Researcher: Which surface of the FeS assembly protein from Spiroplasma does this minibinder cover? The target and the starting 83-residue binder are these.
Target sequence: MIDKNDRIQLRQIIMEHYTEPEHKGLEEDKNNSFIKYQDSPTCADEINVQIIYDHQKIEKSNFDGVTCAISGAAIDILCGQIENKTKEEALKLLTNYHAMIIGNDYDEAMLDELIAFWEINKQGNRIQCALLGADGLRHILENEVK
Starting binder sequence: VKLKFTKEEARELTRRFQELSPEERLEIFRELDEYLEENDPKLLSFEDIAEEFAEYEPYIYPLFEHAVDFYGFDSDELRELVQ

Predicted starting complex, target first:
């Protein structure tokens, strides 16, 4: 299992998802596809996040764009973890992840590979990178899917 | 190596890096890791990286981001390189 005290393992998780992402590339010509543009006002990061929703569950989640390692790995892992979840389940995951990132109490068992970011709050100016994609996914789930 | 970028320039450098093969990206990062670990990163600057890795000028911005992400370089200083 993932040991949050094994910094080599956590860095490897980030680098694997950053350099060989599983969910990079938007799916075109999809009904029930929702896309949200996210950009950072202070650096080069800009992405689109995508949810393909089948009225009960997230069928697919993808992203594309220009990222740093933190934002790219976070969104790639998040996309994989919200697939096949209901809207409510995905929002619970996103809320729990957000709590971890900002240093509040969280349920470690729900996070799996997202635990790689558990100390990001100790690098206060990295929080925005870790939340760039998550905020886009939350926007879609709260405001666009029914 | 240029140390001031528009936002669009930083994005272009990153796209070029992302167009490399995964093996090439990992090799470049391995070289950067070795350099930063051999030379106390608290004593280094973005200028030092740019000088040492001048051959990677077409993709230099991701190397600065890597130093911020994993070696404690100041993200506010990186933001100041982007206009």
């Amino acid at each position: 299992m993932i040991d949050k005290n094994d910094r080599i393992q956590l860095r490897q998780i980030i680098m694997e998802h950053y350099t060989e992402p599983e969910h990079k590339g938007l799916e075109e010509d999809k009904n029930n596809s929702f896309i949200k543009y996210q950009d950072s006002p202070t650096c080069a990061d800009e992405i689109n996040v995508q949810i393909i929703y089948d009225h009960q569950k997230i069928e697919k989640s993808n992203f594309d764009g220009v990222t740093c390692a933190i934002s790219g790995a976070a969104i790639d892992i998040l996309c994989g973890q919200i697939e096949n979840k209901t809207k409510e389940e995905a929002l619970k995951l996103l809320t729990n992840y957000h709590a971890m990132i900002i240093g509040n109490d969280y349920d470690e068992a729900m996070l799996d590979e997202l635990i790689a970011f558990w100390e990001i709050n100790k690098q206060g100016n990295r929080i925005q990178c870790a939340l760039l994609g998550a905020d886009g996914l939350r926007h879609i789930l709260e405001n666009e899917v029914k | 190596v240029k140390l001031k970028f528009t936002k669009e320039e930083a994005r272009e450098l990153t796209r070029r890096f992302q167009e490399l093969s995964p093996e090439e990206r990992l090799e470049i990062f391995r070289e950067l890791d070795e350099y930063l670990e051999e030379n106390d990163p608290k004593l280094l600057s973005f200028e030092d990286i740019a000088e040492e890795f001048a051959e990677y000028e077409p993709y230099i911005y991701p190397l600065f981001e890597h130093a911020v992400d994993f070696y404690g370089f100041d993200s506010d200083e990186l933001r100041e390189l982007v206009q």

Modeller: The patch is mixed. Its greasy part is built from target Ile14, Met15, Tyr18, Val66, Ala69 and Ile70. Around it lie acidic residues (Asp39, Asp45, Glu46) and basic ones (Arg11, Arg126), plus a loop from Ser40 to Asp45 with exposed backbone. The binder's first helix runs along that loop and Val66, its second meets Met15 to Glu20, its fourth covers the greasy part and Arg126, and its fifth reaches Thr42 and Asn125. Nothing here is measured at the bench: the structures and every effect on binding are a model's predictions.

Researcher: The first step is p.Asp74Gly, in the loop before the binder's fifth helix. What does it do?

Modeller: Predicted affinity stays about level, so the parent is unchanged. Asp74 has no lasting contact with the target, and neither does Gly74. The replacement removes a charge that has no partner across the interface, which probably explains the flat result.

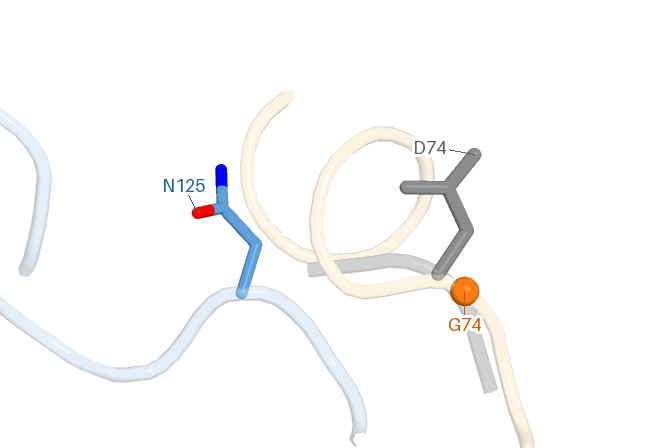
Close-up of p.Asp74Gly near target Asn125, with the old side chain gray, the new one orange and the target blue. Dashes in these pictures mark polar contacts in a single prediction; the text follows the consensus of the predictions, so the two can differ.

Researcher: Next come p.Thr14Arg on the first helix and p.Pro22Asn on the second, together. Do they matter?

Modeller: Predicted affinity hardly moves, and neither replacement is kept. Thr14 rests on target Val66. Arg14 does much more: it pairs with Asp45, hydrogen-bonds to the backbone of Ala44, and also touches Thr67 and Cys68. But it brings its positive charge close to target Arg126, and that repulsion may offset the gains. Residue 22 lies against target Glu20 before and after.

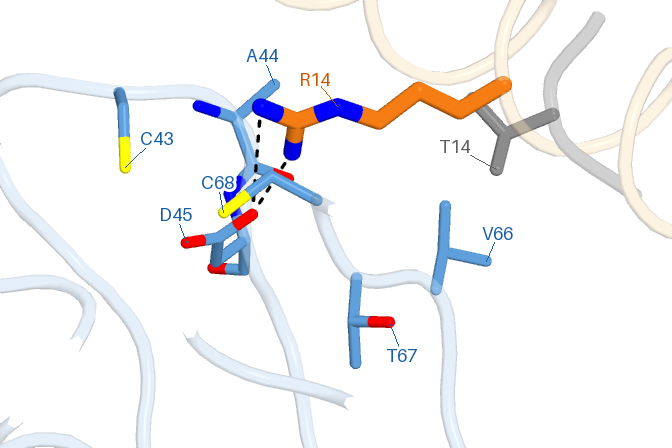
Close-up of p.Thr14Arg with target Cys43, Ala44, Asp45, Val66, Thr67 and Cys68.

Researcher: This step pairs p.Glu65Asp on the fourth helix with p.Arg79Lys on the fifth. Where does it land?

Modeller: Predicted affinity rises, and both replacements pass into the new parent. Glu65 sits on target Cys68, with its negative charge uncomfortably near Asp45. Asp65 keeps both features but adds a salt bridge to target Arg126, and its own backbone hydrogen-bonds to that arginine. Lys79 touches Thr42 just as Arg79 does. The new pairing of opposite charges is a likely reason for the gain, though the two replacements are not tested apart.

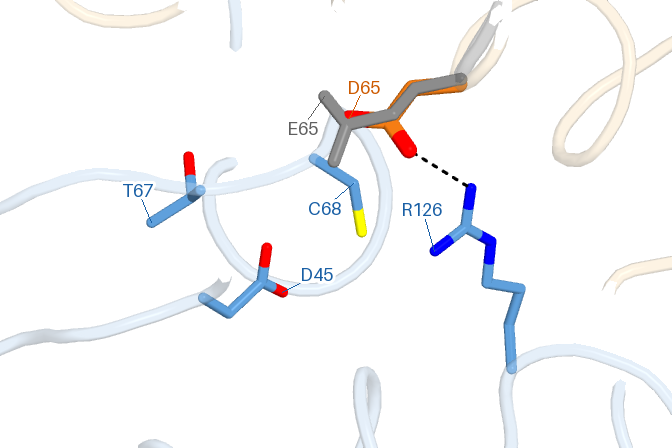
Close-up of p.Glu65Asp with target Asp45, Thr67, Cys68 and Arg126.

Researcher: What about p.Tyr71Trp, in the loop that follows the fourth helix?

Modeller: It is predicted to bind about as tightly as the parent, which stays in place. Tyr71 lies against target Arg11 and hydrogen-bonds to it. Trp71 loses the hydrogen bond and only grazes that arginine. The contact seems to be worth little by itself, perhaps because Trp71 is still a large aromatic residue.

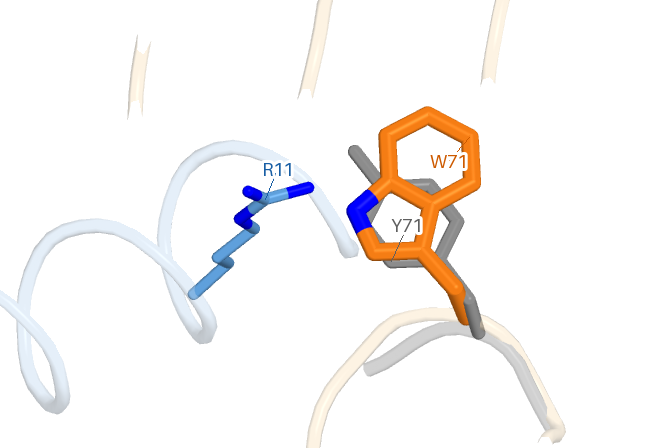
Close-up of p.Tyr71Trp with target Arg11.

Researcher: Now three at once: p.Asp65Thr and p.Asp69Met on the fourth helix, and p.Tyr71Phe in the loop after it. What is the effect?

Modeller: Predicted affinity falls sharply, so all three are dropped. In the parent, Asp65 and Asp69 both form salt bridges with target Arg126, and Asp69 also hydrogen-bonds to the backbone of Ala69. Thr65 merely brushes Cys68, while Met69 settles on Ile14 and Ile70. Phe71 loses the hydrogen bond to target Arg11. Leaving Arg126 without either acidic partner probably hurts, but the step cannot divide the blame.

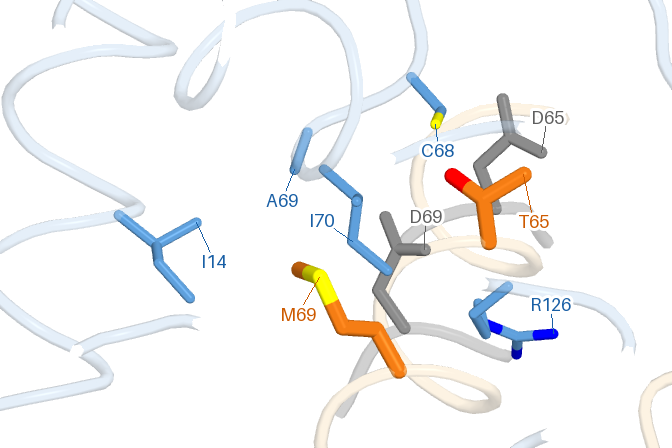
Close-up of p.Asp69Met and p.Asp65Thr with target Ile14, Cys68, Ala69, Ile70 and Arg126.

Researcher: A single replacement follows on the second helix, p.Leu26Pro. How does it fare?

Modeller: It is predicted to bind more weakly, and the parent keeps Leu26. That leucine rests on target Thr19, whereas Pro26 scarcely reaches it. Asp69 also loses its hydrogen bond to the backbone of Ala69. Proline fits poorly within a helix, so a disturbed second helix is a plausible cause.

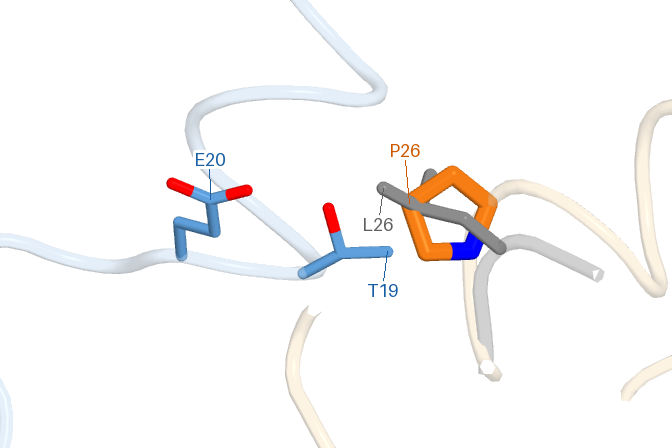
Close-up of p.Leu26Pro with target Thr19 and Glu20.

Researcher: Three neighbours near the end of the first helix change next: p.Arg15Ile, p.Phe17Met and p.Gln18Val. What do they do together?

Modeller: Together they are predicted to diminish binding severely, and none is carried forward. Ile15 still lies on target Val66, as Arg15 does, and residue 17 has only a slight contact with Tyr18 either way. Val18 gives up light touches on Gly65, Val66 and Thr67. Farther off, His66 loses a hydrogen bond to target Arg11, and Asp69 loses the one to the backbone of Ala69. These local changes look too small to explain so large a drop.

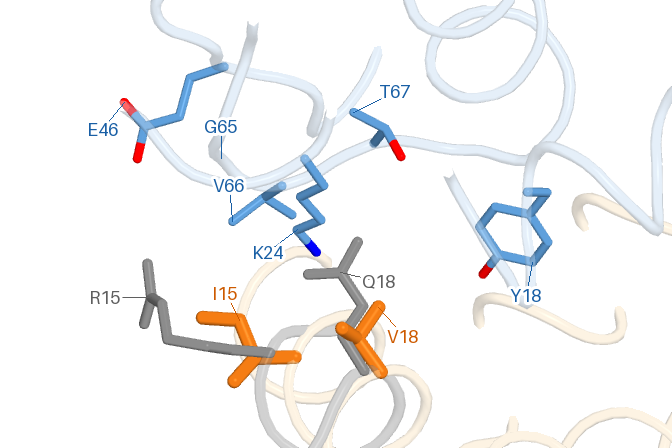
Close-up of p.Gln18Val and p.Arg15Ile with target Tyr18, Lys24, Glu46, Gly65, Val66 and Thr67.

Researcher: And p.Lys7Pro on the first helix with p.Tyr61Arg on the fourth?

Modeller: Predicted affinity is far lower, and the parent stands. Lys7 hydrogen-bonds to the backbone of target Ser40, and Tyr61 lies against Ala44. With both replaced, the model can no longer place the binder reliably, so there are no new contacts to trust. Proline's poor fit in a helix may contribute, but the effects of the two replacements cannot be separated.

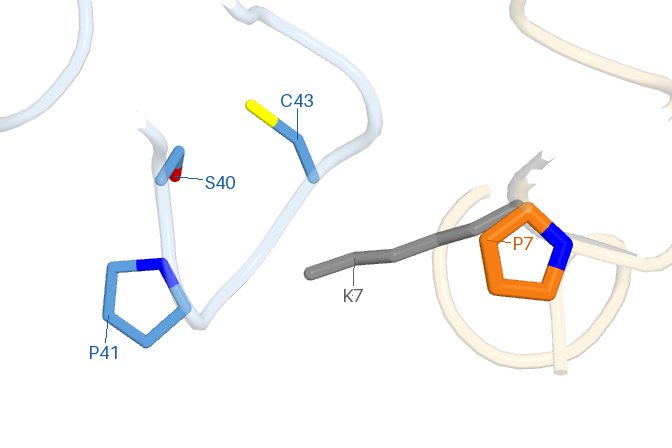
Close-up of p.Lys7Pro, laid onto the earlier design's pose, with target Ser40, Pro41 and Cys43.

Researcher: The next step changes one residue in the first helix, p.Arg11Leu. What follows?

Modeller: Predicted affinity drops steeply, and the binder's Arg11 stays. It forms a salt bridge with target Glu46, hydrogen-bonds to the backbone of Ala44, and lies over Ala44, Glu46 and Val66. Leu11 still covers those residues and touches Asp45 too, but it has no charge to offer. With only this residue changed, the loss suggests that polar contact matters here more than greasy cover.

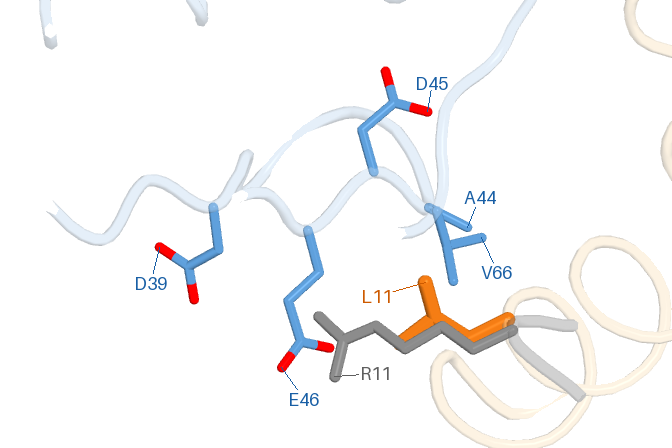
Close-up of p.Arg11Leu with target Asp39, Ala44, Asp45, Glu46 and Val66.

Researcher: Does a different positive residue serve? This step is p.Arg11Lys, with p.Glu37Ser on the second helix.

Modeller: Predicted affinity is again much lower, and neither replacement is kept. Lys11 holds the salt bridge to target Glu46 but loses the hydrogen bond to the backbone of Ala44 and the contact with Val66. Glu37 only skims target Arg11, and Ser37 has no stable contact. Positive charge alone seems insufficient at position 11, although the change at 37 may share the blame.

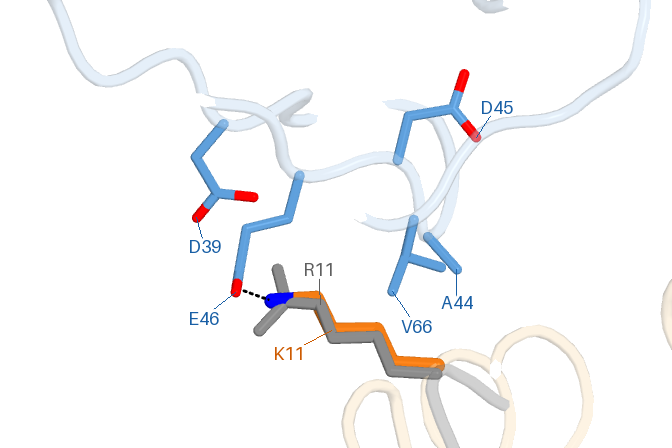
Close-up of p.Arg11Lys with target Asp39, Ala44, Asp45, Glu46 and Val66.

Researcher: Now p.Pro22Ala and p.Arg30Ala on the second helix, with p.Lys79Glu on the fifth. Any change?

Modeller: Predicted affinity is higher, and the new parent carries all three. Yet the contacts do not show why. Ala22 gives up Pro22's contact with target Glu20, residue 30 touches nothing lasting before or after, and Glu79 rests on Thr42 just as Lys79 does. The gain belongs to the set, not to any one member.

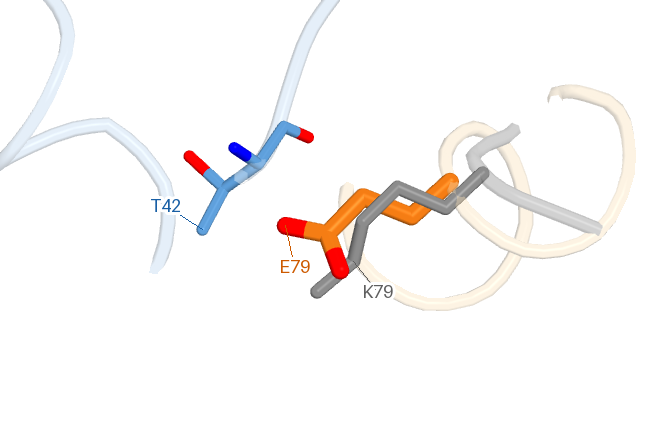
Close-up of p.Lys79Glu with target Thr42.

Researcher: What does reversing a charge on the second helix do, with p.Glu34Arg?

Modeller: Predicted affinity is essentially the same, and the parent keeps Glu34. Neither Glu34 nor Arg34 has a stable contact with the target. A charge that meets no partner there has little obvious way to help or harm.

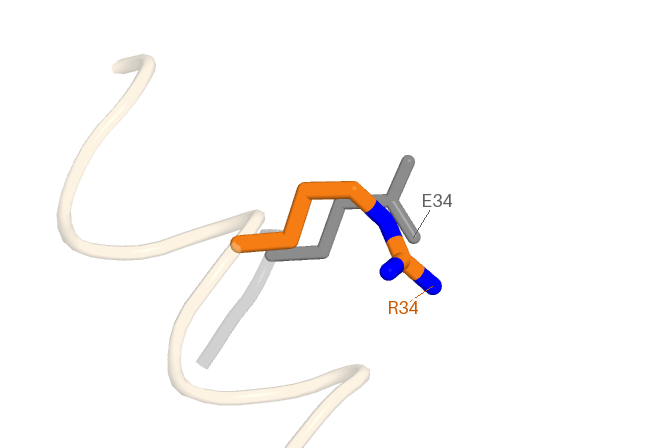
Close-up of p.Glu34Arg, where no target residue is close enough to be drawn.

Researcher: Position 11 returns in p.Arg11Ala, alongside p.Ser75Ala and p.Glu79Gln on the fifth helix. What is the result?

Modeller: The trio is predicted to bind more weakly than the parent, which is retained. Ala11 loses the salt bridge to target Glu46 and the hydrogen bond to the backbone of Ala44, leaving only faint touches. Ala75 loses Ser75's hydrogen bond to Asn125. Gln79 still rests on Thr42, and Lys7 gains a salt bridge to Asp39. The lost polar contacts fit the decline, but their shares are unknown.

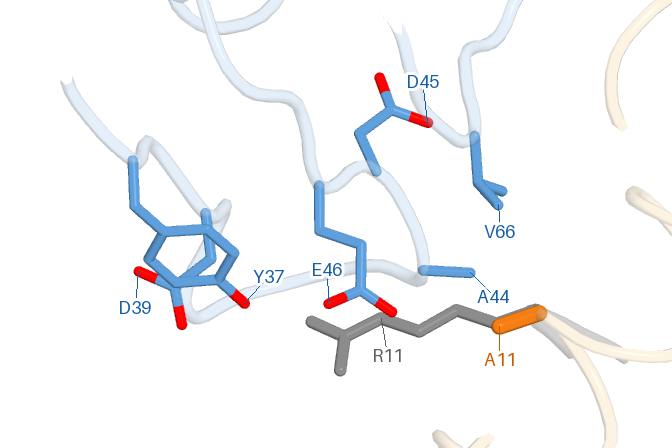
Close-up of p.Arg11Ala with target Tyr37, Asp39, Ala44, Asp45, Glu46 and Val66.

Researcher: Lysine appears there again: p.Arg11Lys, now with p.Glu37Asp. Does this pairing behave differently?

Modeller: Predicted affinity falls, so the parent keeps Arg11 and Glu37. Lys11 now bridges to both Asp39 and Glu46 of the target, yet it still lacks the hydrogen bond to the backbone of Ala44 and the contact with Val66. Asp37 has no lasting contact. As before, a positive charge does not seem to replace all that arginine does, with the same caution about residue 37.

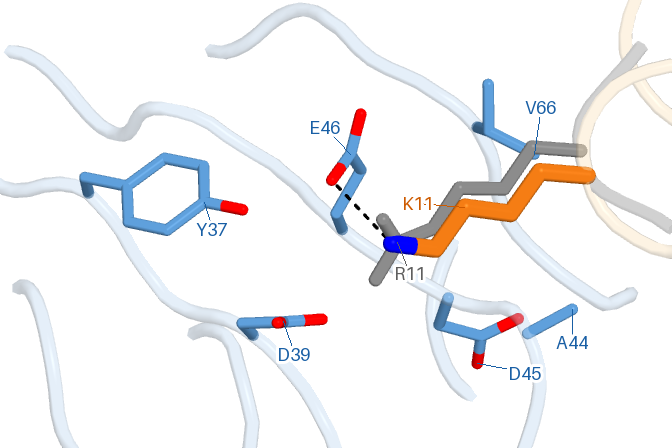
Close-up of p.Arg11Lys with target Tyr37, Asp39, Ala44, Asp45, Glu46 and Val66.

Researcher: Back to the second helix, with p.Arg25Gln alone. What happens?

Modeller: This replacement is predicted to boost binding, and Gln25 joins the parent. Arg25 hydrogen-bonds to the backbone of target Thr19; Gln25 instead lies against that threonine. Ala22 now touches Thr19 as well, and Gln18 gains contacts with Tyr18 and Thr67. A shorter, uncharged side chain may suit this spot better, since Arg25 has no acidic partner there.

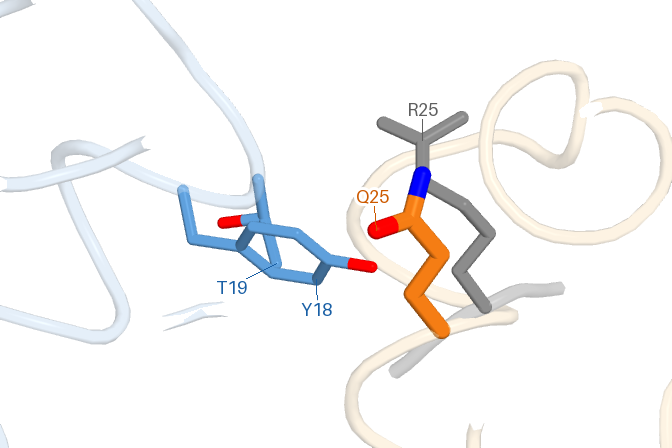
Close-up of p.Arg25Gln with target Tyr18 and Thr19.

Researcher: Bulkier residues come next: p.Ala22Leu and p.Gln25Tyr on the second helix, and p.Phe70Trp on the fourth. How do they do?

Modeller: Predicted affinity is far lower, and all three are set aside. Leu22 and Tyr25 keep their predecessors' contacts with target Thr19, and Leu22 also keeps Glu20. Trp70 still covers Arg11, Ile14 and Met15 but loses Ala69. Nearby, Leu26 comes away from Thr19. The added bulk may crowd the fit, though which residue is responsible stays open.

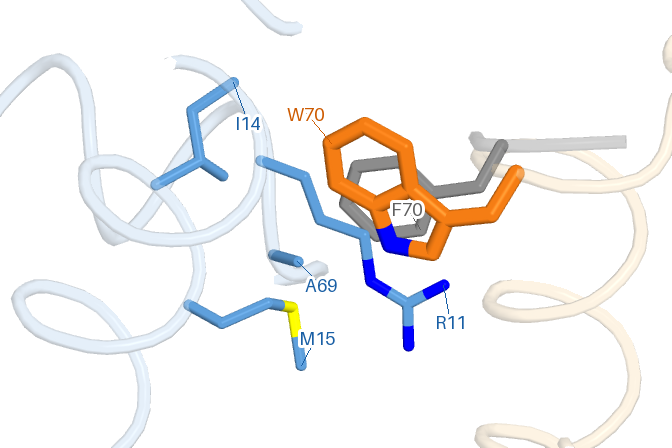
Close-up of p.Phe70Trp with target Arg11, Ile14, Met15 and Ala69.

Researcher: This step joins p.Ala10Trp on the first helix to p.Phe29Met on the second. What is the outcome?

Modeller: The pair is predicted to diminish binding, and the parent is unchanged. Trp10 gains a firm contact with target Ala44, where Ala10 has only a slight one. Phe29 covers both Met15 and Tyr18, while Met29 keeps only Met15. Losing an aromatic neighbour for Tyr18 may cost more than Trp10 adds, but other contacts shift too, including Asp69's lost hydrogen bond to the backbone of Ala69.

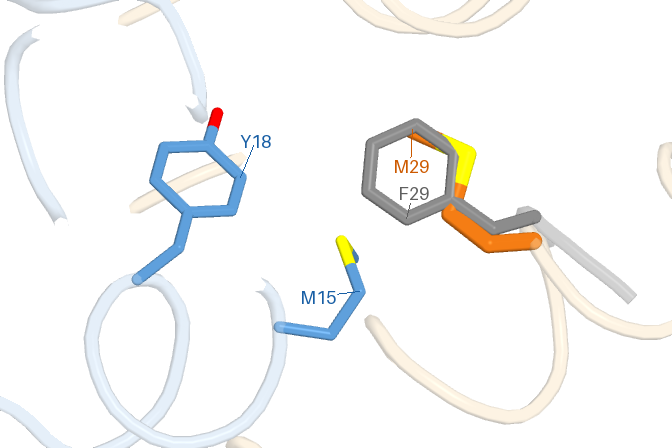
Close-up of p.Phe29Met with target Met15 and Tyr18.

Researcher: And p.Gln18Met on the first helix with p.Phe64Leu on the fourth?

Modeller: Predicted affinity shows no real change, and the parent stays as it is. Gln18 touches target Tyr18 and hydrogen-bonds to both the backbone and the side chain of Thr67. Met18 loses those hydrogen bonds but rests on Tyr18 and Val66. Greasy contact may make up for the polar loss. Residue 64 has no steady contact in either form.

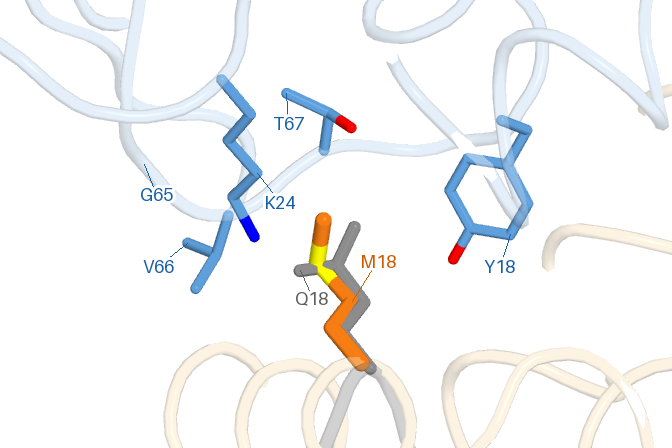
Close-up of p.Gln18Met with target Tyr18, Lys24, Gly65, Val66 and Thr67.

Researcher: Which design stands at the end, and how does it compare with the start?

Modeller: The best is the parent from the p.Arg25Gln step. Relative to the start it carries p.Pro22Ala, p.Arg25Gln, p.Arg30Ala, p.Glu65Asp and p.Arg79Glu. Its predicted affinity is far higher than the starting design's, and the model places its interface with confidence.
Final binder sequence: VKLKFTKEEARELTRRFQELSAEEQLEIFAELDEYLEENDPKLLSFEDIAEEFAEYEPYIYPLFDHAVDFYGFDSDELEELVQ

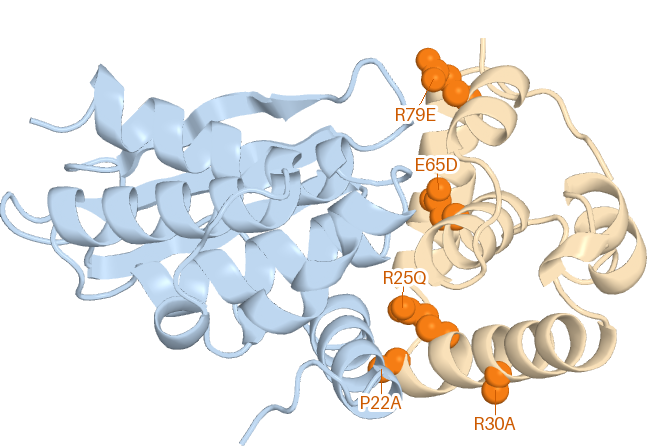
The whole final complex, with the target pale blue, the binder pale orange and the side chains that differ from the start shown as orange spheres.

Researcher: So what does this target want from a binder?

Modeller: The predictions most clearly favor arginine at position 11, where it reaches target Glu46 and the backbone of Ala44. Leucine alone costs a great deal there, and lysine and alanine also lose, though always beside other replacements. On the fourth helix, they favor acidic residues at 65 and 69 to meet target Arg126, with aspartate preferred to glutamate at 65; neither position is tested alone.

On the second helix, an uncharged, mid-sized glutamine suits position 25 beside Thr19, and leucine suits 26. Phe29 and Phe70 cover the greasy patch around Met15, and steps that change them lose, again in company. Position 18 accepts glutamine or methionine, and 71 accepts tyrosine or tryptophan.

What to avoid, on these predictions, is proline at position 26, and probably at 7 as well. Removing the acidic partners of Arg126 looks risky, as does adding bulk at 22, 25 and 70 together. An extra contact is no guarantee either: Arg14 gains several, yet predicted affinity does not rise.